Q: The target is a YigZ family protein from Mycoplasma, possibly a single domain of it: MFELIIKKSTFIAFAYEVTSKSQVSEINQELWKLHPKAKHICYAYLIFENGRLEEKGDDNSEPKGSAGIPLLNLLKIQKRQNIAVFVIRYFGGILLGKNKLPGAYIKTASGALKILDNKL

The starting binder is a nanobody, numbered sequentially along its chain: QVQLQESGGGLVQAGGSLRLSCAASGGTSSIKNMAWFRQAPGKAREFAAGIIILIGLTDYEDSVKGRFTISRDNAKNTMYLQMNSLKPEDTAVYYCAATTTFLVEPKPGRDEYKYWGKGTQVTVSS

Folding the sequences together gives this model.
């Protein structure tokens, strides 16, 4: 996992190799059980499943296009395959504004992706 | 309730190989993470290898990396530890551990595993 603190908000990212959308859904459910007080859990994936590319960016309750879509674009730019990235946010009392949210999510997720690469 | 039973321990010469098995029973569909720990004489029980069941993600203690391989047969609810190039310092009791809590990394602390086997002795002679 990789953690950043930005404007007193805590961002925690995880990246996994995955082979199906159902694995991503189950991880998301388990992360909410572990982090019930998180403000947001956002994620993105690129998966070849059943001969098709499946992709998603999930903003959760962040402003539309400010979290999950930037994460999906990160995966695409890095040419990832069969990867999901999750970012958990705890609000720290200082608003970032929607212009700064994509950068926070991308920076935290990039750290988690580097950690995954070192383990592969 | 989850029950774990190790097998496959024994005496082996240095450079040899062993494969440990951990058979799980009782509520096995709820297991999220499994691991092997080991306890050498006079030492604390230490993480050796771990796996996240859902995605097959593994991690290893540095001293066994490249020599040990953890795997799981989902159909048999059995976890394995293949131990190659064994050294006398690998001599320990090896414990199977499991939890029904999703652990986000395969190498968490010992306190995060709820269910434990009785252990199997591995002895590596020089």
């Amino acid at each position: 996992m990789f953690e950043l603190i930005i404007k007193k908000s805590t961002f925690i990212a995880f990246a996994y190799e995955v082979t199906s959308k159902s694995q991503v859904s189950e991880i998301n459910q388990e992360l909410w059980k572990l982090h019930p007080k998180a403000k947001h859990i956002c994620y993105a994936y690129l998966i070849f499943e059943n001969g098709r590319l499946e992709e998603k960016g999930d903003d959760n309750s962040e402003p539309k296009g400010s979290a999950g879509i930037p994460l999906l674009n990160l995966l695409k730019i890095q040419k990832r395959q069969n990867i999901a990235v999750f970012v958990i946010r705890y609000f720290g009392g200082i608003l970032l504004g929607k212009n700064k949210l994509p950068g926070a999510y991308i920076k935290t997720a990039s750290g988690a992706l580097k950690i995954l690469d070192n383990k592969l | 309730q989850v029950q774990l039973q190790e097998s496959g321990g024994g005496l082996v010469q240095a450079g040899g190989s062993l494969r440990l098995s951990c058979a799980a029973s009782g509520g096995t569909s709820s297991i999220k993470n499994m691991a092997w720990f080991r306890q050498a004489p006079g030492k604390a029980r230490e993480f050796a290898a771990g796996i996240i069941i859902l995605i097959g993600l593994t991690d290893y203690e540095d001293s066994v990396k490249g020599r040990f391989t953890i795997s799981r047969d989902n159909a048999k609810n059995t976890m394995y530890l293949q131990m190659n190039s064994l050294k006398p310092e690998d001599t320990a009791v090896y414990y199977c551990a499991a939890t029904t809590t999703f652990l986000v990394e395969p190498k968490p602390g010992r306190d995060e595993y709820k269910y434990w086997g009785k252990g199997t002795q591995v002895t590596v002679s020089s």

A: All structures and binding outcomes here are computed, not measured.

Q: The first candidate has valine in place of the binder's Leu54 and methionine in place of its Pro108. What happens?

A: Leu54, in CDR2, packs against the target's Gln23, Glu26 and Ile27, with a backbone hydrogen bond to Gln23; Pro108, in CDR3, makes no lasting contact. The modelled interface improves, and this becomes the template. Val54 keeps those contacts and Met108 stays clear of the target, while the binder's Lys32 and Phe102 gain packing on the target's Glu30 and Leu31, respectively. Neither swap can be credited alone.

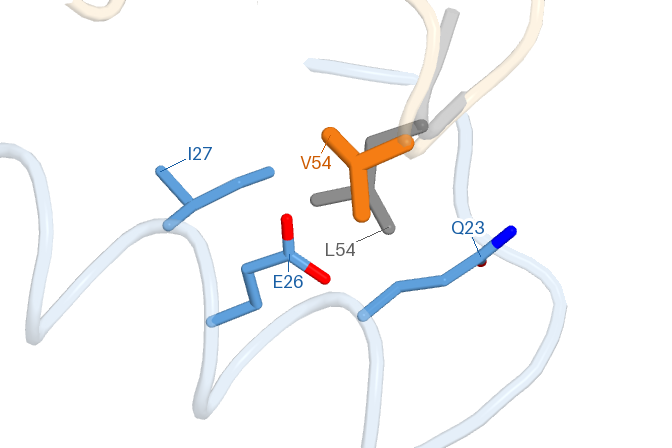
Valine (orange) in place of the binder's Leu54 (gray), with the target's Gln23, Glu26 and Ile27 in blue. Here and below, any dashes link polar atoms that lie close in one sampled model; the text goes by what most predictions agree on, which may be fewer bonds.

Q: What about leucine in place of the binder's Ile55?

A: This CDR2 isoleucine rests on the target's Tyr16 and Gln23. The swap is predicted to be neutral, so the template stands. Leucine keeps Tyr16 and trades Gln23 for Ile27, which the binder's Val54 loses, suggesting that packing is merely redistributed.

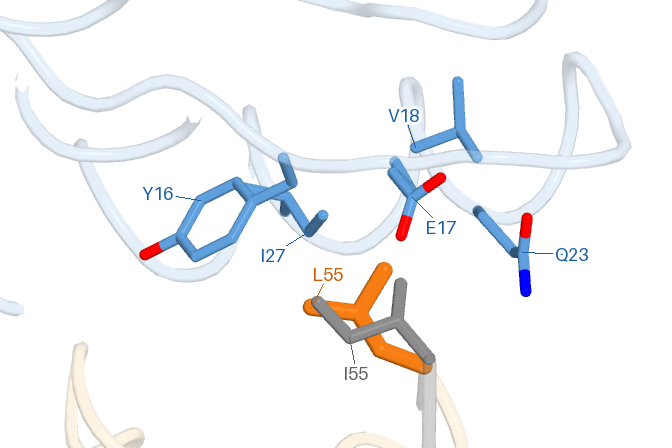
Leucine in place of Ile55, near the target's Tyr16, Gln23 and Ile27.

Q: And proline in place of that same Ile55?

A: Against the template, with isoleucine on the target's Tyr16 and Gln23, it ranks about level and is not kept. Proline touches the target's Tyr16, Glu17, Val18 and Ile27, and other binder residues reach the target's Leu116 and Lys119. Losses may offset this: the binder's Val54 gives up its hydrogen bond and Ile27, and its Phe102 leaves Leu31.

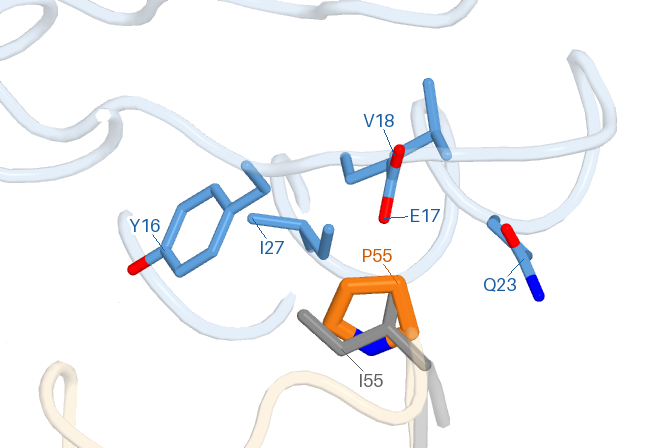
Proline in place of Ile55, beside the target's Tyr16, Glu17, Val18 and Ile27.

Q: How does the binder fare with serine in place of Leu57 and methionine in place of Phe102?

A: Leu57, in CDR2, lies against the target's Tyr16, and Phe102, in CDR3, against its Ile27, Glu30 and Leu31. The candidate is far inferior by the score and is dropped. No reliable binding arrangement emerges. Both swaps plausibly weaken hydrophobic packing, but their effects cannot be separated.

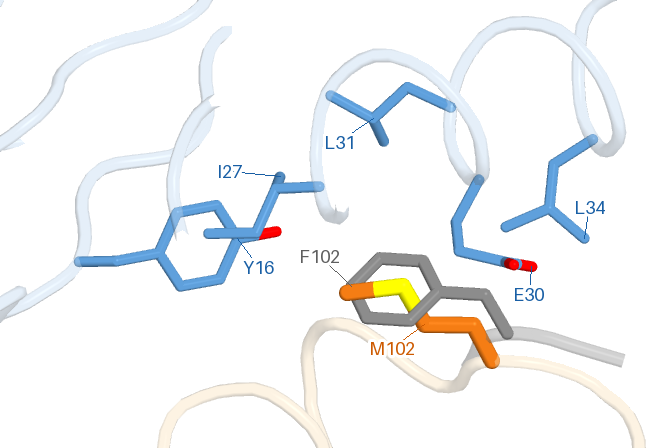
Methionine in place of Phe102, among the target's Ile27, Glu30 and Leu31.

Q: What does phenylalanine in place of the binder's Lys32 do?

A: That CDR1 lysine forms salt bridges with the target's Glu26 and Glu30. Predicted affinity decreases sharply, and lysine stays. The model cannot place this binder with confidence, probably because an uncharged ring cannot pair with the acidic side chains.

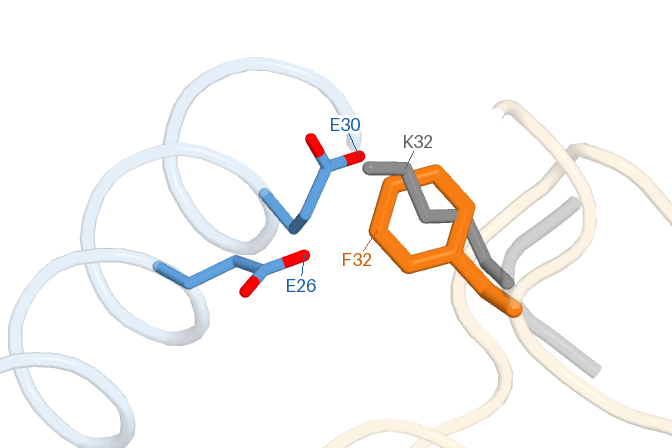
Phenylalanine in place of Lys32, facing the target's Glu26 and Glu30.

Q: Suppose the binder has arginine in place of Ile55 and serine in place of Phe102?

A: Ile55 contacts the target's Tyr16 and Gln23, and Phe102 its Ile27, Glu30 and Leu31. This pair ranks far worse and is discarded, with no dependable pose. A charge amid nonpolar packing or the loss of the ring could each be responsible.

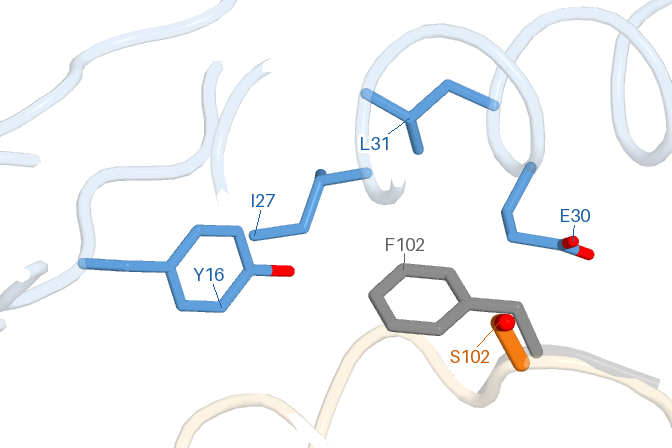
Serine in place of Phe102, overlaid on the earlier pose by the target's Ile27, Glu30 and Leu31.

Q: How about isoleucine in place of the binder's Val54?

A: Valine sits against the target's Gln23, Glu26 and Ile27. Predicted affinity is essentially unchanged, so the template remains. Isoleucine makes the same contacts, backbone hydrogen bond included, and its extra carbon apparently adds little.

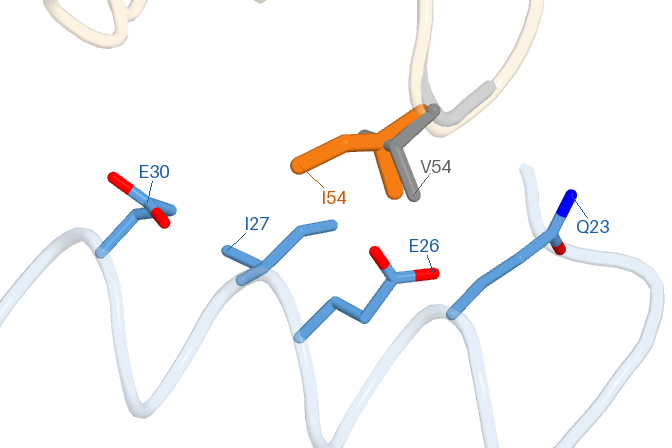
Isoleucine in place of Val54, by the target's Gln23, Glu26 and Ile27.

Q: What follows from proline in place of the binder's Val104?

A: This CDR3 valine packs against the target's Phe14 and hydrogen-bonds through the backbone to Tyr16. The swap is predicted to be beneficial and joins the template. Proline keeps both interactions and also reaches the target's Leu34. Its ring likely adds nonpolar contact and may steady the loop.

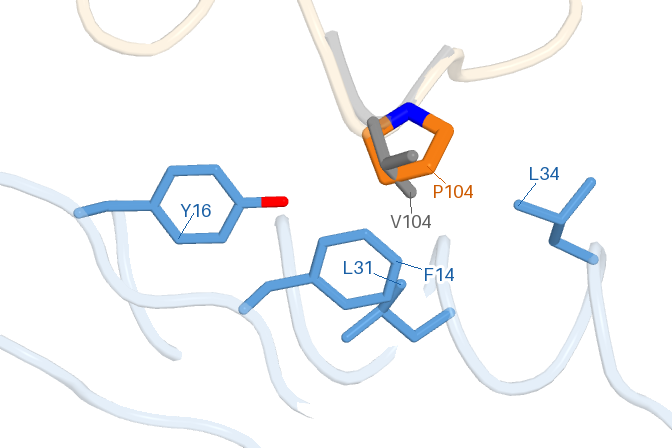
Proline in place of Val104, with the target's Phe14, Tyr16 and Leu34.

Q: And tyrosine in place of the binder's Ile52?

A: Ile52, in CDR2, only grazes the target's Tyr16. The modelled interface deteriorates greatly, leaving no trustworthy pose, so isoleucine is retained. So light a contact does not explain this; the larger ring may crowd the interface or distort the loop.

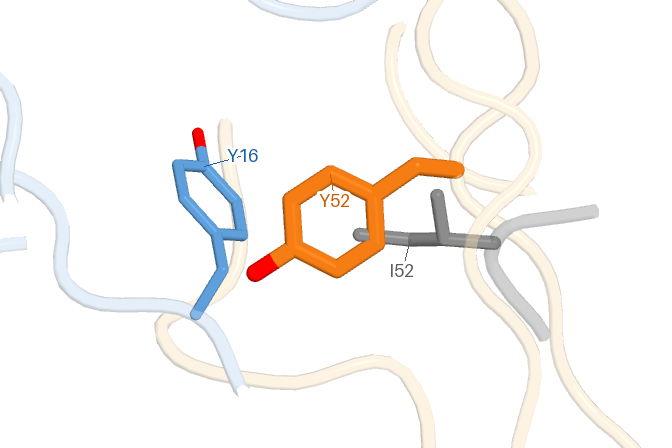
Tyrosine in place of Ile52, near the target's Tyr16.

Q: What if the binder takes tryptophan in place of Ile55 and tyrosine in place of Phe102?

A: The isoleucine meets the target's Tyr16 and Gln23, the phenylalanine its Ile27, Glu30 and Leu31. The combination is predicted to be strongly deleterious and is set aside. Its placement is uncertain. Tryptophan may be too bulky, or tyrosine's hydroxyl may suit the nonpolar patch poorly.

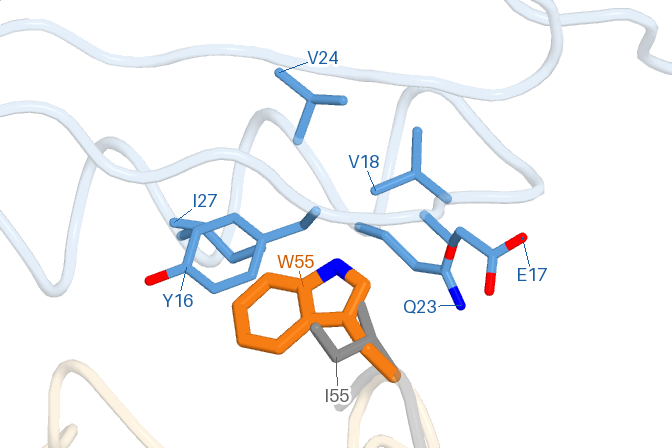
Tryptophan in place of Ile55, overlaid on the earlier pose near the target's Tyr16, Gln23 and Ile27.

Q: How does alanine in place of the binder's Glu105 compare?

A: This CDR3 glutamate hydrogen-bonds to the backbone of the target's Met1. The candidate ranks far worse, and the template holds. No convincing complex is predicted, which suggests the carboxylate provides an anchor that a methyl group cannot.

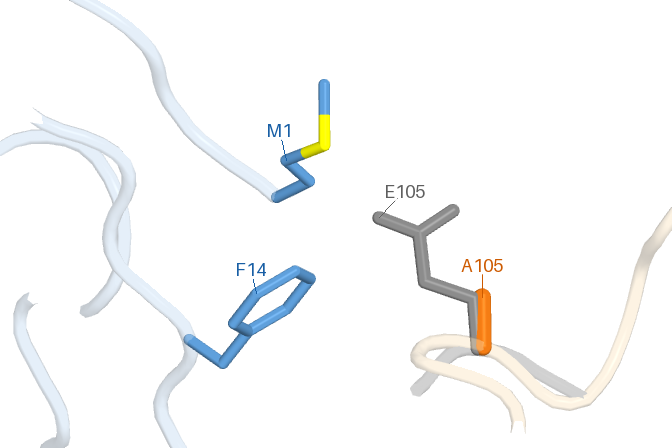
Alanine in place of Glu105, overlaid on the earlier pose by the target's Met1 and Phe14.

Q: What about glutamine in place of the binder's Val54?

A: Valine packs on the target's Gln23, Glu26 and Ile27. Glutamine is inferior by the score and is not adopted. It adds a hydrogen bond to the backbone of Gln23 but no longer packs on that residue or Ile27, and the binder's Lys32 loses its salt bridge to Glu26. Despite some new contacts elsewhere, a polar side chain seems to suit this spot less well.

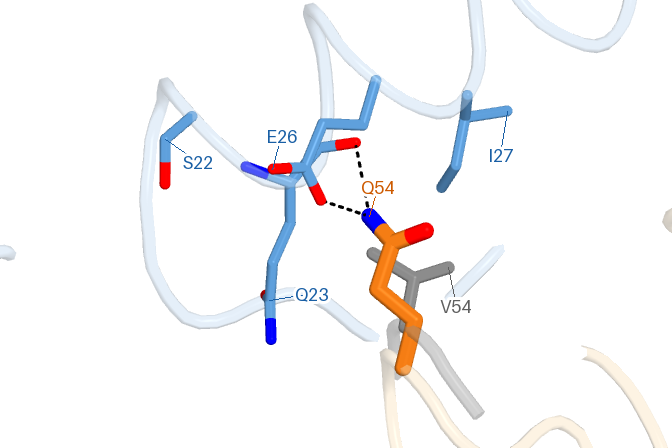
Glutamine in place of Val54, beside the target's Gln23, Glu26 and Ile27.

Q: And leucine in place of Val54, restoring the binder's starting residue?

A: Again valine's partners are the target's Gln23, Glu26 and Ile27. Predicted affinity increases, making this the template. Leucine's own contacts match valine's, so they do not explain the gain. The binder's Leu57 shifts from the target's Tyr16 to Leu116 and Lys119, and its Asp59 also meets Lys119, while the packing gained in the first candidate disappears. That earlier improvement may therefore owe more to Met108 than to valine, though the surrounding sequence now differs.

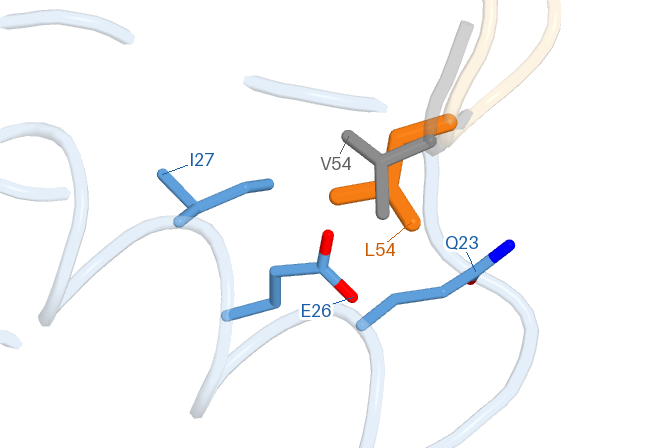
Leucine in place of Val54, against the target's Gln23, Glu26 and Ile27.

Q: What comes of asparagine in place of the binder's Phe102 with glutamate in place of its Pro106?

A: Phe102 now packs on the target's Ile27 and Glu30, and Pro106, also in CDR3, on its Lys119. The modelled interface deteriorates severely, and neither swap is kept. The pose is unresolved; losing either the aromatic packing or proline's rigidity might be the cause.

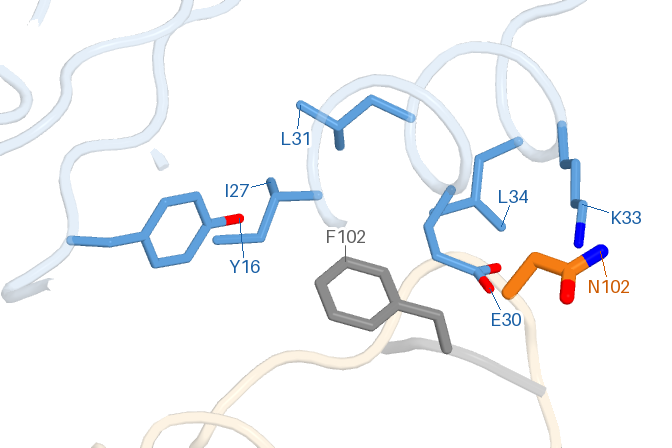
Asparagine in place of Phe102, overlaid on the earlier pose by the target's Ile27 and Glu30.

Q: And valine in place of the binder's Ile55?

A: Isoleucine still touches the target's Tyr16 and Gln23. The score hardly moves, and the template is unchanged. Valine keeps only Tyr16, and the binder's Phe102 loses the target's Ile27. Contact with Tyr16, shared by all the neutral swaps here, may be enough.

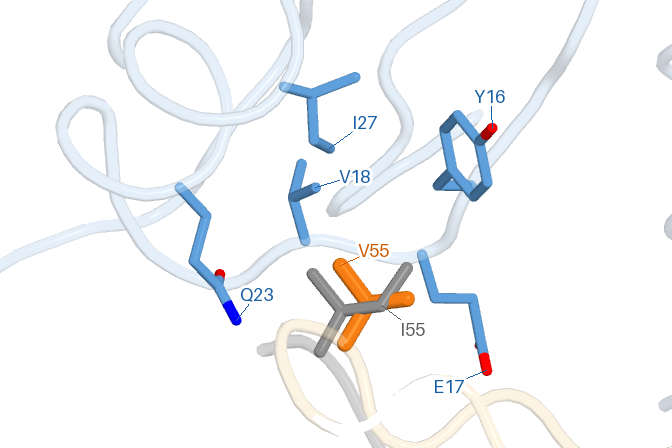
Valine in place of Ile55, near the target's Tyr16 and Gln23.

Q: Which design is best overall?

A: The one with proline in place of Val104 and methionine in place of Pro108, with Leu54 restored. It ranks far better than the start, with a confidently predicted interface: QVQLQESGGGLVQAGGSLRLSCAASGGTSSIKNMAWFRQAPGKAREFAAGIIILIGLTDYEDSVKGRFTISRDNAKNTMYLQMNSLKPEDTAVYYCAATTTFLPEPKMGRDEYKYWGKGTQVTVSS

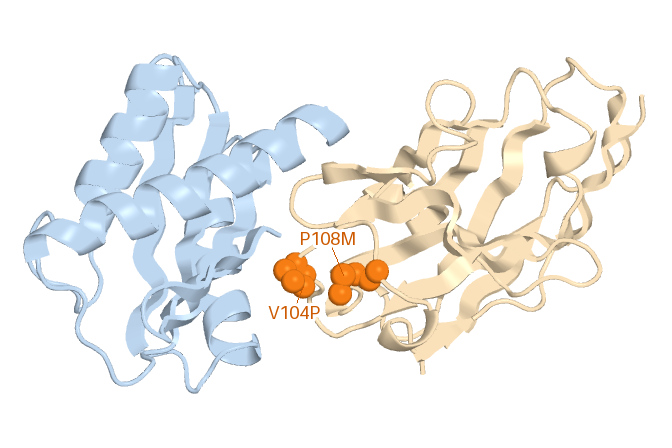
The final complex, target pale blue and binder pale orange, with side chains that differ from the start as orange spheres.

Q: What does this target want from a binder?

A: The predictions favor nonpolar packing flanked by charged anchors. The binder's Lys32 pairs with the target's Glu26 and Glu30, and its Glu105 with the Met1 backbone and Lys119. Between them, binder position 54 prefers an aliphatic side chain, leucine most of all in the final setting, against the target's Gln23 and Ile27. Binder position 55 accepts isoleucine, leucine, valine or proline on the target's Tyr16, and proline at 104 suits the target's Phe14 and Leu34. The binder's Leu57, Asp59 and Pro106 gather around the target's Lys119, while Met108 has no clear contact role.

The predictions argue against phenylalanine at binder position 32, alanine at 105, tyrosine at 52 and glutamine at 54. They also favor keeping the binder's Phe102 on the target's Ile27 and Glu30: every candidate without it ranks far worse, although each carries a second swap.